# Side-chain replacements in a minibinder against a bacterial glycosyltransferase

The starting design was a 68-residue, three-helix minibinder set against a glycosyltransferase from Pseudomonadota. All structures and binding effects described here were computed, not measured.

Target sequence: MTEIIPDGLLSVVIPNYNYARFVSESIASIADQTYGPIELIVVDDASTDNSVEVIRAALDAAADRLFSTKLIALPDNVGKLGALNRAMPHARGHYFVIHDSDDLLSPGYAERTIAELEAARANDPAIAIVYSDCMLISQTGEVIDRGKSATFDPALIERYSFIPEPAMCLAAPVMETAPYDETIRKGTKHHKWKRIIANGWKGLHIPEPLFSYRMHDGNLSGIGKRVIAEVERGEGGERILSGYWPLQTTER

Starting binder: MTKKEKIKKLFLRFYRVAEKSGLSHEGELDKEFLSVLMEFINYLQEKFGISEEEVKKIYREFLEENFG

Predicted complex (target, then binder):
Amino acid sequence: MTEIIPDGLLSVVIPNYNYARFVSESIASIADQTYGPIELIVVDDASTDNSVEVIRAALDAAADRLFSTKLIALPDNVGKLGALNRAMPHARGHYFVIHDSDDLLSPGYAERTIAELEAARANDPAIAIVYSDCMLISQTGEVIDRGKSATFDPALIERYSFIPEPAMCLAAPVMETAPYDETIRKGTKHHKWKRIIANGWKGLHIPEPLFSYRMHDGNLSGIGKRVIAEVERGEGGERILSGYWPLQTTER
Amino acid sequence: MTKKEKIKKLFLRFYRVAEKSGLSHEGELDKEFLSVLMEFINYLQEKFGISEEEVKKIYREFLEENFG
């Protein structure tokens, strides 16, 4: 039986690893979008916590608000790009978003970003990515700061990861870059953006916080204390180093 | 040297250490960098006995002076 794919279908992929405590809320934020139709594909990267049970329940609760839902529970951990490689062939949408399992989309995220993408493409059909600023929220959901991205600049992407995940994409430009190199474990979103942009596609920045990054203990790298200690050990006058940081993370 | 001047010098050192550590490639909207920056801001609050809002104001001035 062939399912008819609606015009304007948005495919959302949520890769999950050991975020049972957050993934229900992440799924709910997709189900609560003002935009439709949406298909939701969750890929679980062999979680060792209660994730698969939590995801199944959350997808069941969301099913009547979405075009379709799918859970891909992997037998072995393959990393984020490997999980995405297993999910992406199932995506049937004209639009495509990767949404992390610990984060939230605002209710208007898809509607606003798709509208901006289509308006921008009327003038420049090379635009395939629309990305926004974000709110930074605590693990309990309280706003703690604002993260800002930068105006699109293909030269800048070579050095800096200023395009977040999520970002609203045309699906075809994204799928042209699959499969990803699964050996990459850091800078995974930067790797994907560089490949799309190398193919001649462009991004557009919405300077508004349309999604929330959740800041919690699982984000800690353990290098913060080392960085502080090294700063404290600095002596004498400091020369300004030539560096370029195009993003401000604490602007109000 | 004023408190503000001391804090700006510490932010400069922070960026030098972050650059050496490769954090610049993982960028401003990467949670690892953001986590380290927020930890550093908290350290400055405690070290100088000032509010988060005051540290963030000085940080914005530092960014304007050094990065445009």
């Amino acid at each position: 039986m062939t399912e008819i794919i609606p015009d304007g279908l948005l495919s959302v992929v949520i890769p999950n690893y050991n975020y049972a405590r957050f993934v229900s809320e992440s799924i709910a934020s997709i189900a609560d979008q003002t935009y439709g139709p949406i298909e939701l594909i969750v890929v679980d990267d062999a979680s060792t916590d209660n994730s698969v049970e939590v995801i199944r329940a959350a997808l069941d609760a969301a099913a009547d608000r979405l075009f379709s839902t799918k859970l891909i529970a992997l037998p072995d951990n393959v990393g984020k790009l490997g999980a995405l490689n297993r999910a992406m062939p199932h995506a049937r949408g004209h639009y495509f978003v990767i949404h992390d399992s610990d984060d939230l989309l605002s209710p208007g995220y898809a509607e606003r970003t798709i509208a901006e993408l289509e308006a921008a493409r009327a003038n420049d059909p090379a635009i395939a990515i629309v990305y926004s600023d974000c709110m930074l929220i605590s693990q309990t959901g309280e706003v703690i700061d604002r993260g800002k991205s930068a105006t699109f600049d293909p030269a800048l992407i070579e050095r800096y990861s200023f395009i977040p995940e999520p970002a609203m994409c045309l699906a075809a430009p994204v799928m042209e870059t699959a499969p990803y190199d699964e050996t990459i474990r850091k800078g995974t979103k930067h790797h994907k953006w560089k490949r799309i942009i190398a193919n001649g596609w462009k991004g557009l920045h919405i300077p508004e916080p349309l999604f929330s990054y959740r800041m919690h203990d699982g984000n800690l790298s353990g290098i913060g204390k080392r960085v502080i200690a090294e700063v404290e050990r600095g002596e004498g006058g400091e020369r300004i180093l030539s560096g370029y940081w195009p993003l401000q993370t604490t602007e109000r | 040297m004023t408190k503000k001047e001391k804090i700006k010098k510490l932010f400069l050192r922070f960026y030098r250490v972050a650059e050496k550590s490769g954090l610049s490639h993982e960028g401003e909207l990467d949670k690892e960098f953001l986590s380290v920056l927020m930890e550093f801001i908290n350290y400055l609050q405690e070290k100088f006995g000032i509010s988060e809002e005051e540290v963030k104001k000085i940080y914005r001035e530092f960014l304007e002076e050094n990065f445009g």

The binder's first two helices lay against the target helix bearing V227 and V231, and the loop between them reached target S149, P164 and K189. Binder K31, at the start of helix 2, paired with target D102 and D103, while helix 3 touched target D145 and W245.

## E28K

Binder E28, in the loop, grazed target S161 and P246. With lysine in its place, predicted binding was essentially unchanged, and the replacement was not kept. K28 rested against target S161 and F162, suggesting that charge mattered little here.

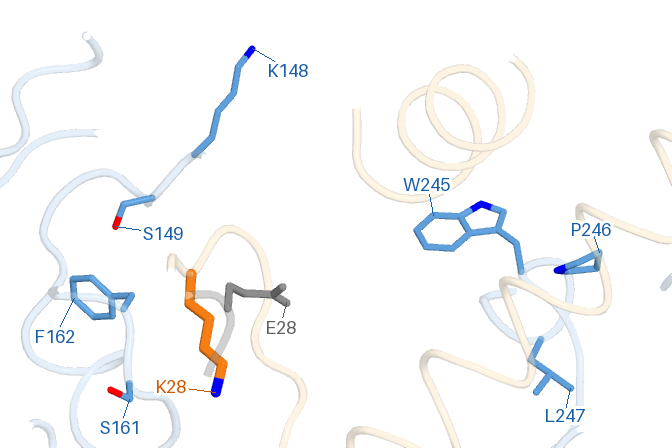
E28K near target S161 and F162, with the old side chain gray, the new one orange and target residues blue. Throughout, dashed lines are the polar contacts of just the one model drawn; the text counts only contacts that most of the models share.

## E28P

The same lightly engaged glutamate was next replaced by proline. This variant scored about level with the start, which was retained. Proline met target F162 and P246, but binder E32 and M38 lost packing against target S221 and L136, respectively, perhaps offsetting any gain.

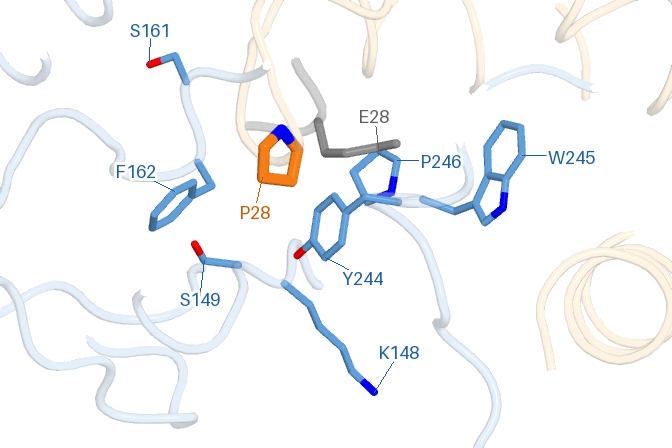
E28P beside target F162 and P246.

## M38L

Binder M38, on helix 2, lay against target L136 and I144. Leucine left predicted binding about the same and was not adopted. It touched target M215 instead, apparently trading one hydrophobic contact for a comparable one.

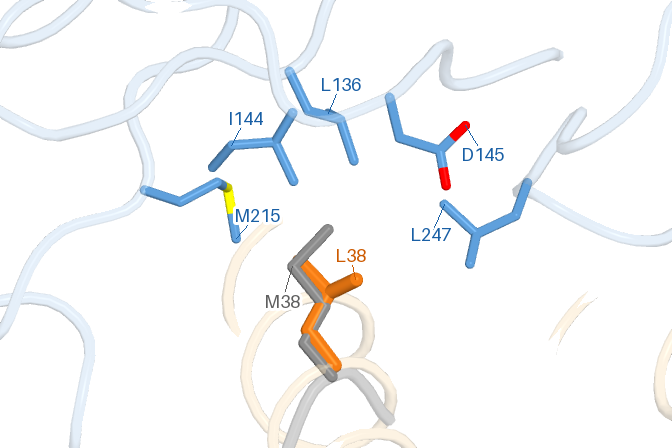
M38L among target L136, I144 and M215.

## S24L

In the binder loop, S24 contacted target W245. When it became leucine, the modelled interface improved, making this the best design so far. L24 only brushed target Y160 and Y244, but binder E26 gained packing against target G187 and hydrogen bonds to the backbone of T188 and K189. The benefit may therefore have come indirectly, through the loop's position.

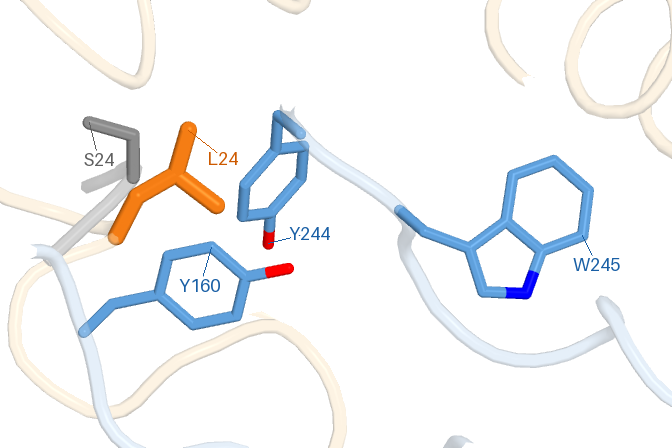
S24L near target Y160, Y244 and W245.

## S21H and H25D

Binder S21, on helix 1, made glancing contact with target I223, R226, V227 and E230, as did binder H25 with target Y160, S161 and H190. With histidine at 21 and aspartate at 25, the variant scored far above the S24L design, and both replacements were carried forward alongside L24.

H21 settled against target I223, R226 and E230 and hydrogen-bonded to E230. D25 formed a backbone-to-backbone hydrogen bond with target S161, and binder K20 gained a salt bridge to target E235. Firmer contacts at two loosely held sites probably helped, although their contributions could not be separated.

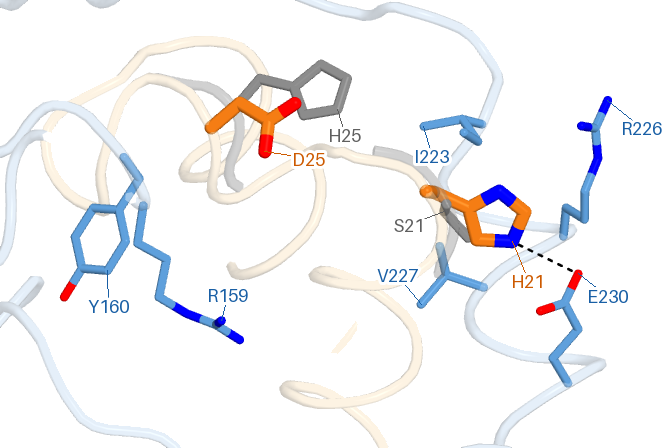
S21H and H25D with target Y160, I223, R226 and E230.

## E26Y and K31Y

Binder E26 hydrogen-bonded to the backbone of target T188, K189 and H190, while binder K31 formed salt bridges with target D102 and D103. With both changed to tyrosine, predicted binding was greatly reduced, and the pair was discarded. Y26 touched only target G187. Y31 found the backbone of target H216 but could not replace the salt bridges. Losing either charge could have contributed.

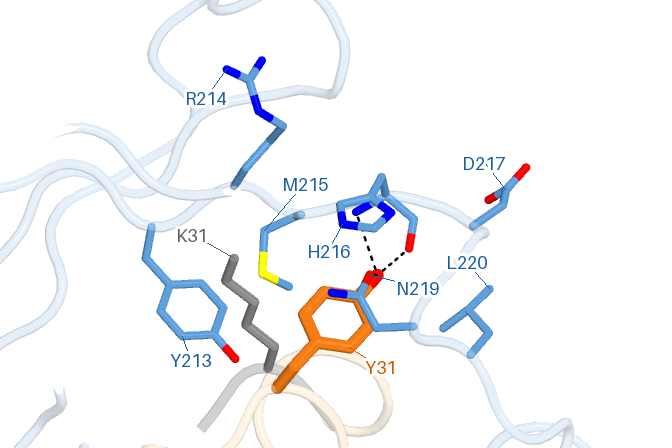
K31Y, from the paired variant, near target Y213, M215 and H216.

## L24F

Binder L24, now only skimming target Y160, was enlarged to phenylalanine. The modelled interface deteriorated sharply, so leucine stayed. The ring lay against target Y244, but hydrogen bonds from binder E26 to target H190 and from binder G27 to target S161 disappeared. Leucine may have supported a loop shape that neither small serine nor a bulky ring favored.

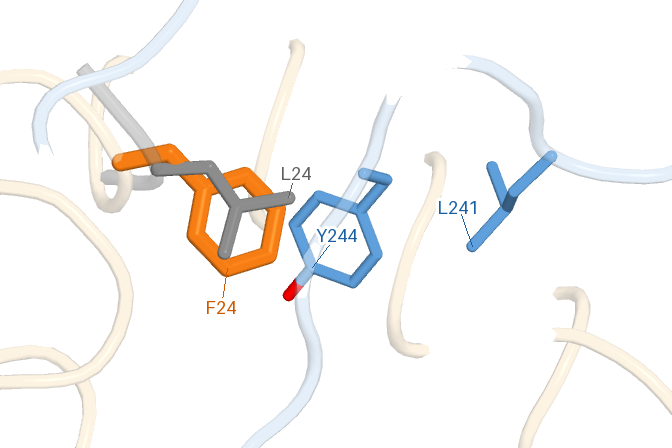
L24F beside target L241 and Y244.

## E28F

Phenylalanine replaced binder E28, which by this stage rested on target Y244. The variant scored below the best design so far and was set aside. F28 contacted target S149, A150 and P246, while binder E26 and L29 lost hydrogen bonds to target H190 and K189, respectively. Lysine and proline had been tolerated in the starting design, so the ring's bulk seemed a likelier cause than the missing charge.

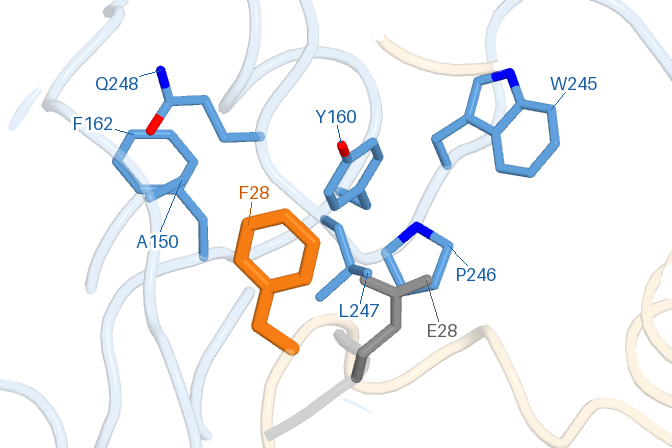
E28F near target A150, F162 and P246.

## Y43R and L63F

Binder Y43, on helix 2, touched target I228 and hydrogen-bonded to E232; binder L63, on helix 3, touched target P246. Arginine and phenylalanine at these respective positions reduced predicted binding greatly, and neither was kept.

R43 formed a salt bridge with target E232, and F63 shifted to target L247 and Q248. Meanwhile, binder H21 and L23 left target I223, and binder K20 lost its pairing with target E235. Those losses may have outweighed the gains, but could not be assigned to either replacement.

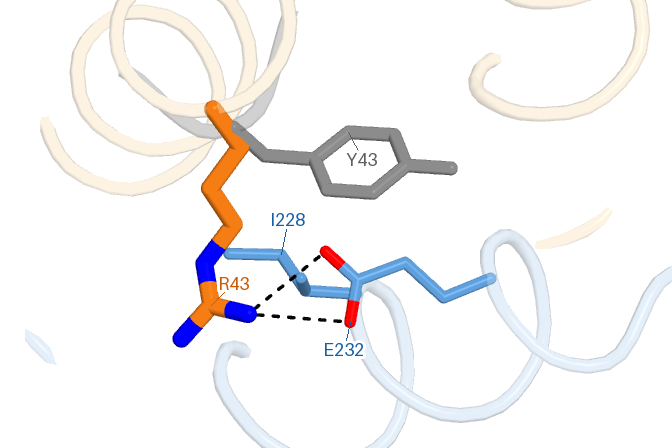
Y43R with target I228 and E232.

## K31Y

Binder K31, the partner of target D102 and D103, was now changed to tyrosine on its own. The variant scored far below the best design so far, and lysine remained. Y31 hydrogen-bonded to the backbone of target H216 and G218, but the lysine's salt bridges vanished, as did that between binder D30 and target K189. A neutral ring was apparently a poor substitute for a positive charge beside the aspartates.

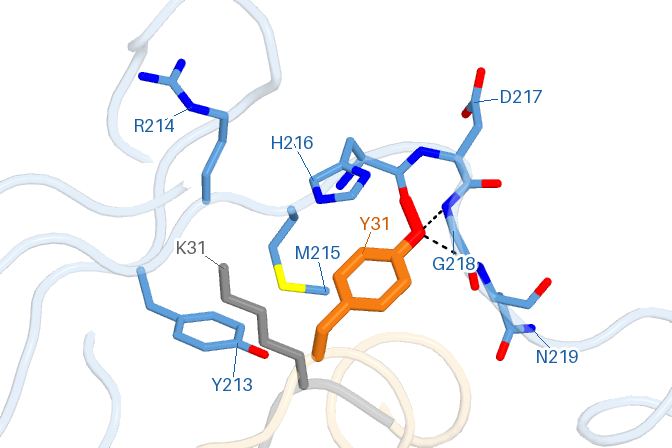
K31Y alone, near target Y213, H216 and G218.

## L29W and L63M

Binder L29 nestled among target C134, G147, K148, S149, P164 and Y213, while binder L63 met target P246. With tryptophan at 29 and methionine at 63, the modelled interface deteriorated, and both leucines were retained.

W29 reached target F162, I163 and F211, whereas M63 had no lasting contact. Binder E26, G27 and D30 lost polar links to the target. The indole may have crowded the loop, though the change at 63 could also have mattered.

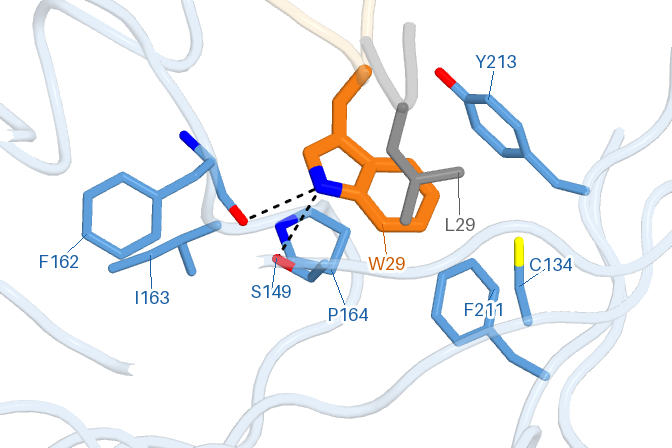
L29W among target C134, F162, P164 and Y213.

## D25Q

Binder D25, whose backbone bonded to that of target S161, became glutamine. Predicted binding was reduced, so aspartate stayed. Q25 lost that bond and only grazed target Y160, S161 and H190, much as histidine had. The short acidic side chain may have helped position the backbone.

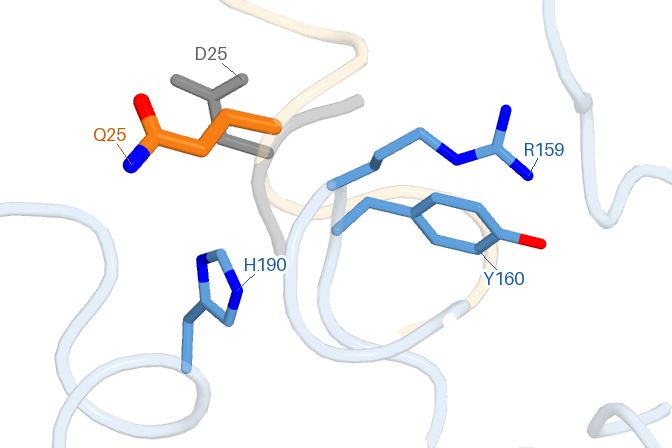
D25Q near target R159, Y160 and H190.

## F14L and R60I

Binder F14, on helix 1, leaned on target V227; binder R60, on helix 3, had no persistent partner. The variant with leucine and isoleucine, respectively, scored below the best design so far and was dropped. L14 scarcely reached target V227 and V231, I60 brushed target R252, and binder L29 and D30 lost their links to target K189. Looser helix packing was a plausible cause, but neither replacement was tested alone.

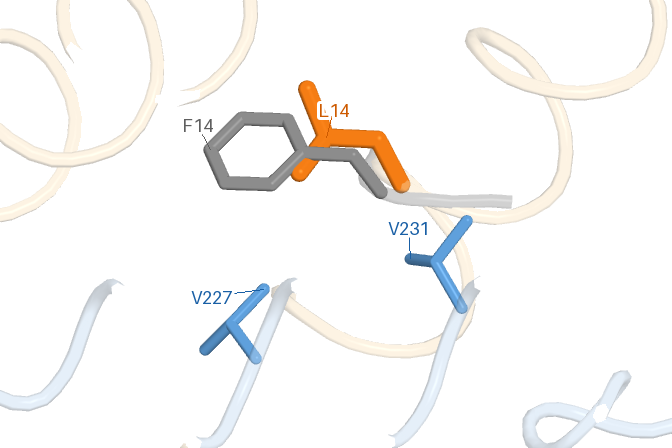
F14L opposite target V227 and V231.

## K31V

Valine was next placed at binder position 31, where lysine engaged target D102, D103 and the R214 backbone. Predicted binding fell steeply, and the replacement was rejected. V31 still touched target Y213 and N219 but made none of those polar interactions. As with tyrosine, the result pointed to a need for a long, positively charged side chain.

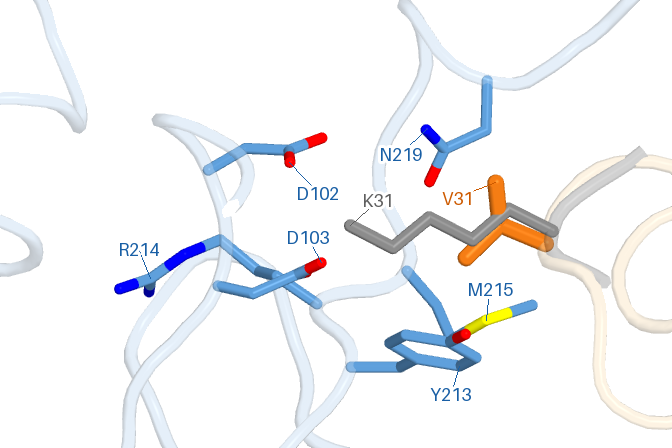
K31V with target D102, D103, Y213 and N219.

## E26F and E28Q

Binder E26 held the target backbone from T188 to H190, and binder E28 rested on target Y244. After their replacement by phenylalanine and glutamine, respectively, the modelled interface deteriorated; neither was carried forward. F26 lay against target K186 and G187 without the hydrogen bonds, and Q28 only skimmed target Y244 and W245. Loss of the carboxylate at 26 was a likely contributor, although it was not isolated.

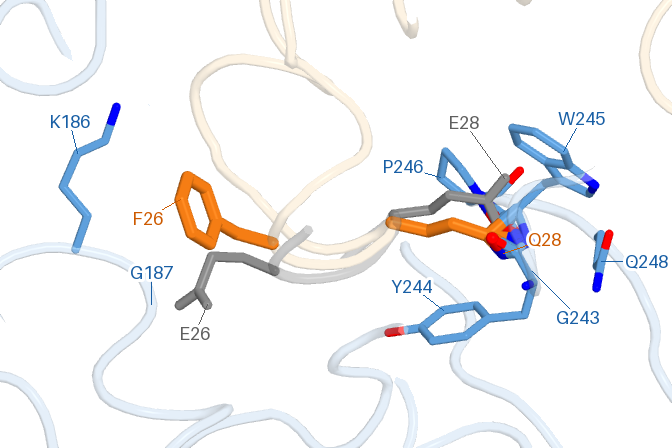
E26F and E28Q near target K186, G187, Y244 and W245.

## L23F and F40I

Binder L23, in the loop, contacted target I223, and binder F40, on helix 2, contacted target V231. With phenylalanine at 23 and isoleucine at 40, the variant scored far below the best design so far and was not kept.

F23 added contact with target V227, but I40 left V231 and merely grazed I228. Binder R13 shifted its backbone-directed hydrogen bonding away from target V231, and binder H21 lost target I223. Together, the replacements may have unsettled the fit along the target helix.

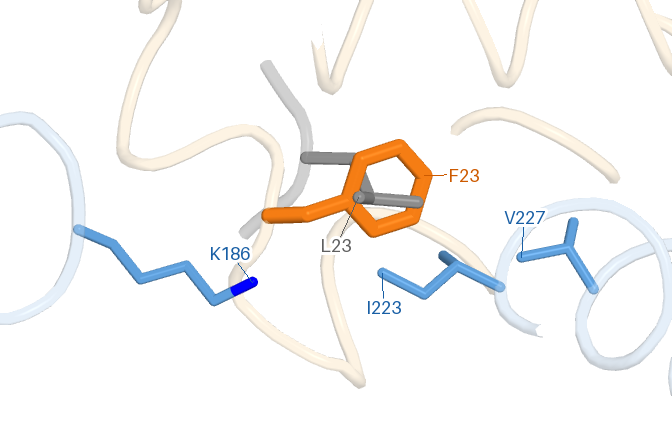
L23F beside target I223 and V227.

## The resulting design

The best design overall carried S21H, S24L and H25D. Its predicted binding was much improved over the start, and its interface was modelled with confidence.

Final binder: MTKKEKIKKLFLRFYRVAEKHGLLDEGELDKEFLSVLMEFINYLQEKFGISEEEVKKIYREFLEENFG

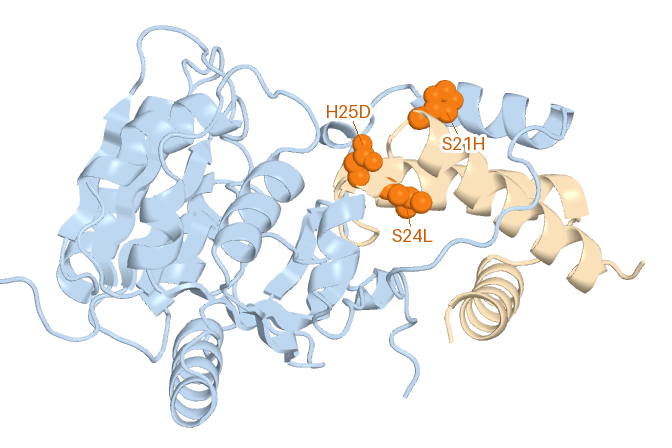
The final complex, with the target pale blue, the binder pale orange and the side chains changed from the start as orange spheres.

## What this target wants from a binder

The predictions favor lysine at binder position 31, facing target D102 and D103, over either tyrosine or valine. In the binder loop, they favor leucine at 24 and aspartate at 25, apparently for the backbone arrangement these support.

Evidence from paired replacements is less direct. It favors binder E26 for hydrogen bonds to the target backbone at T188 to H190, and binder L29 for the pocket around target P164 and Y213. Along the target helix from I223 to E232, it favors binder H21, which both packs and hydrogen-bonds, together with aromatic binder residues at 14, 40 and 43.

Binder positions 28 and 38 appear to allow some variation. The predictions argue against phenylalanine at 24 or 28, and more generally against bulky loop residues that gain packing at the expense of existing hydrogen bonds and salt bridges.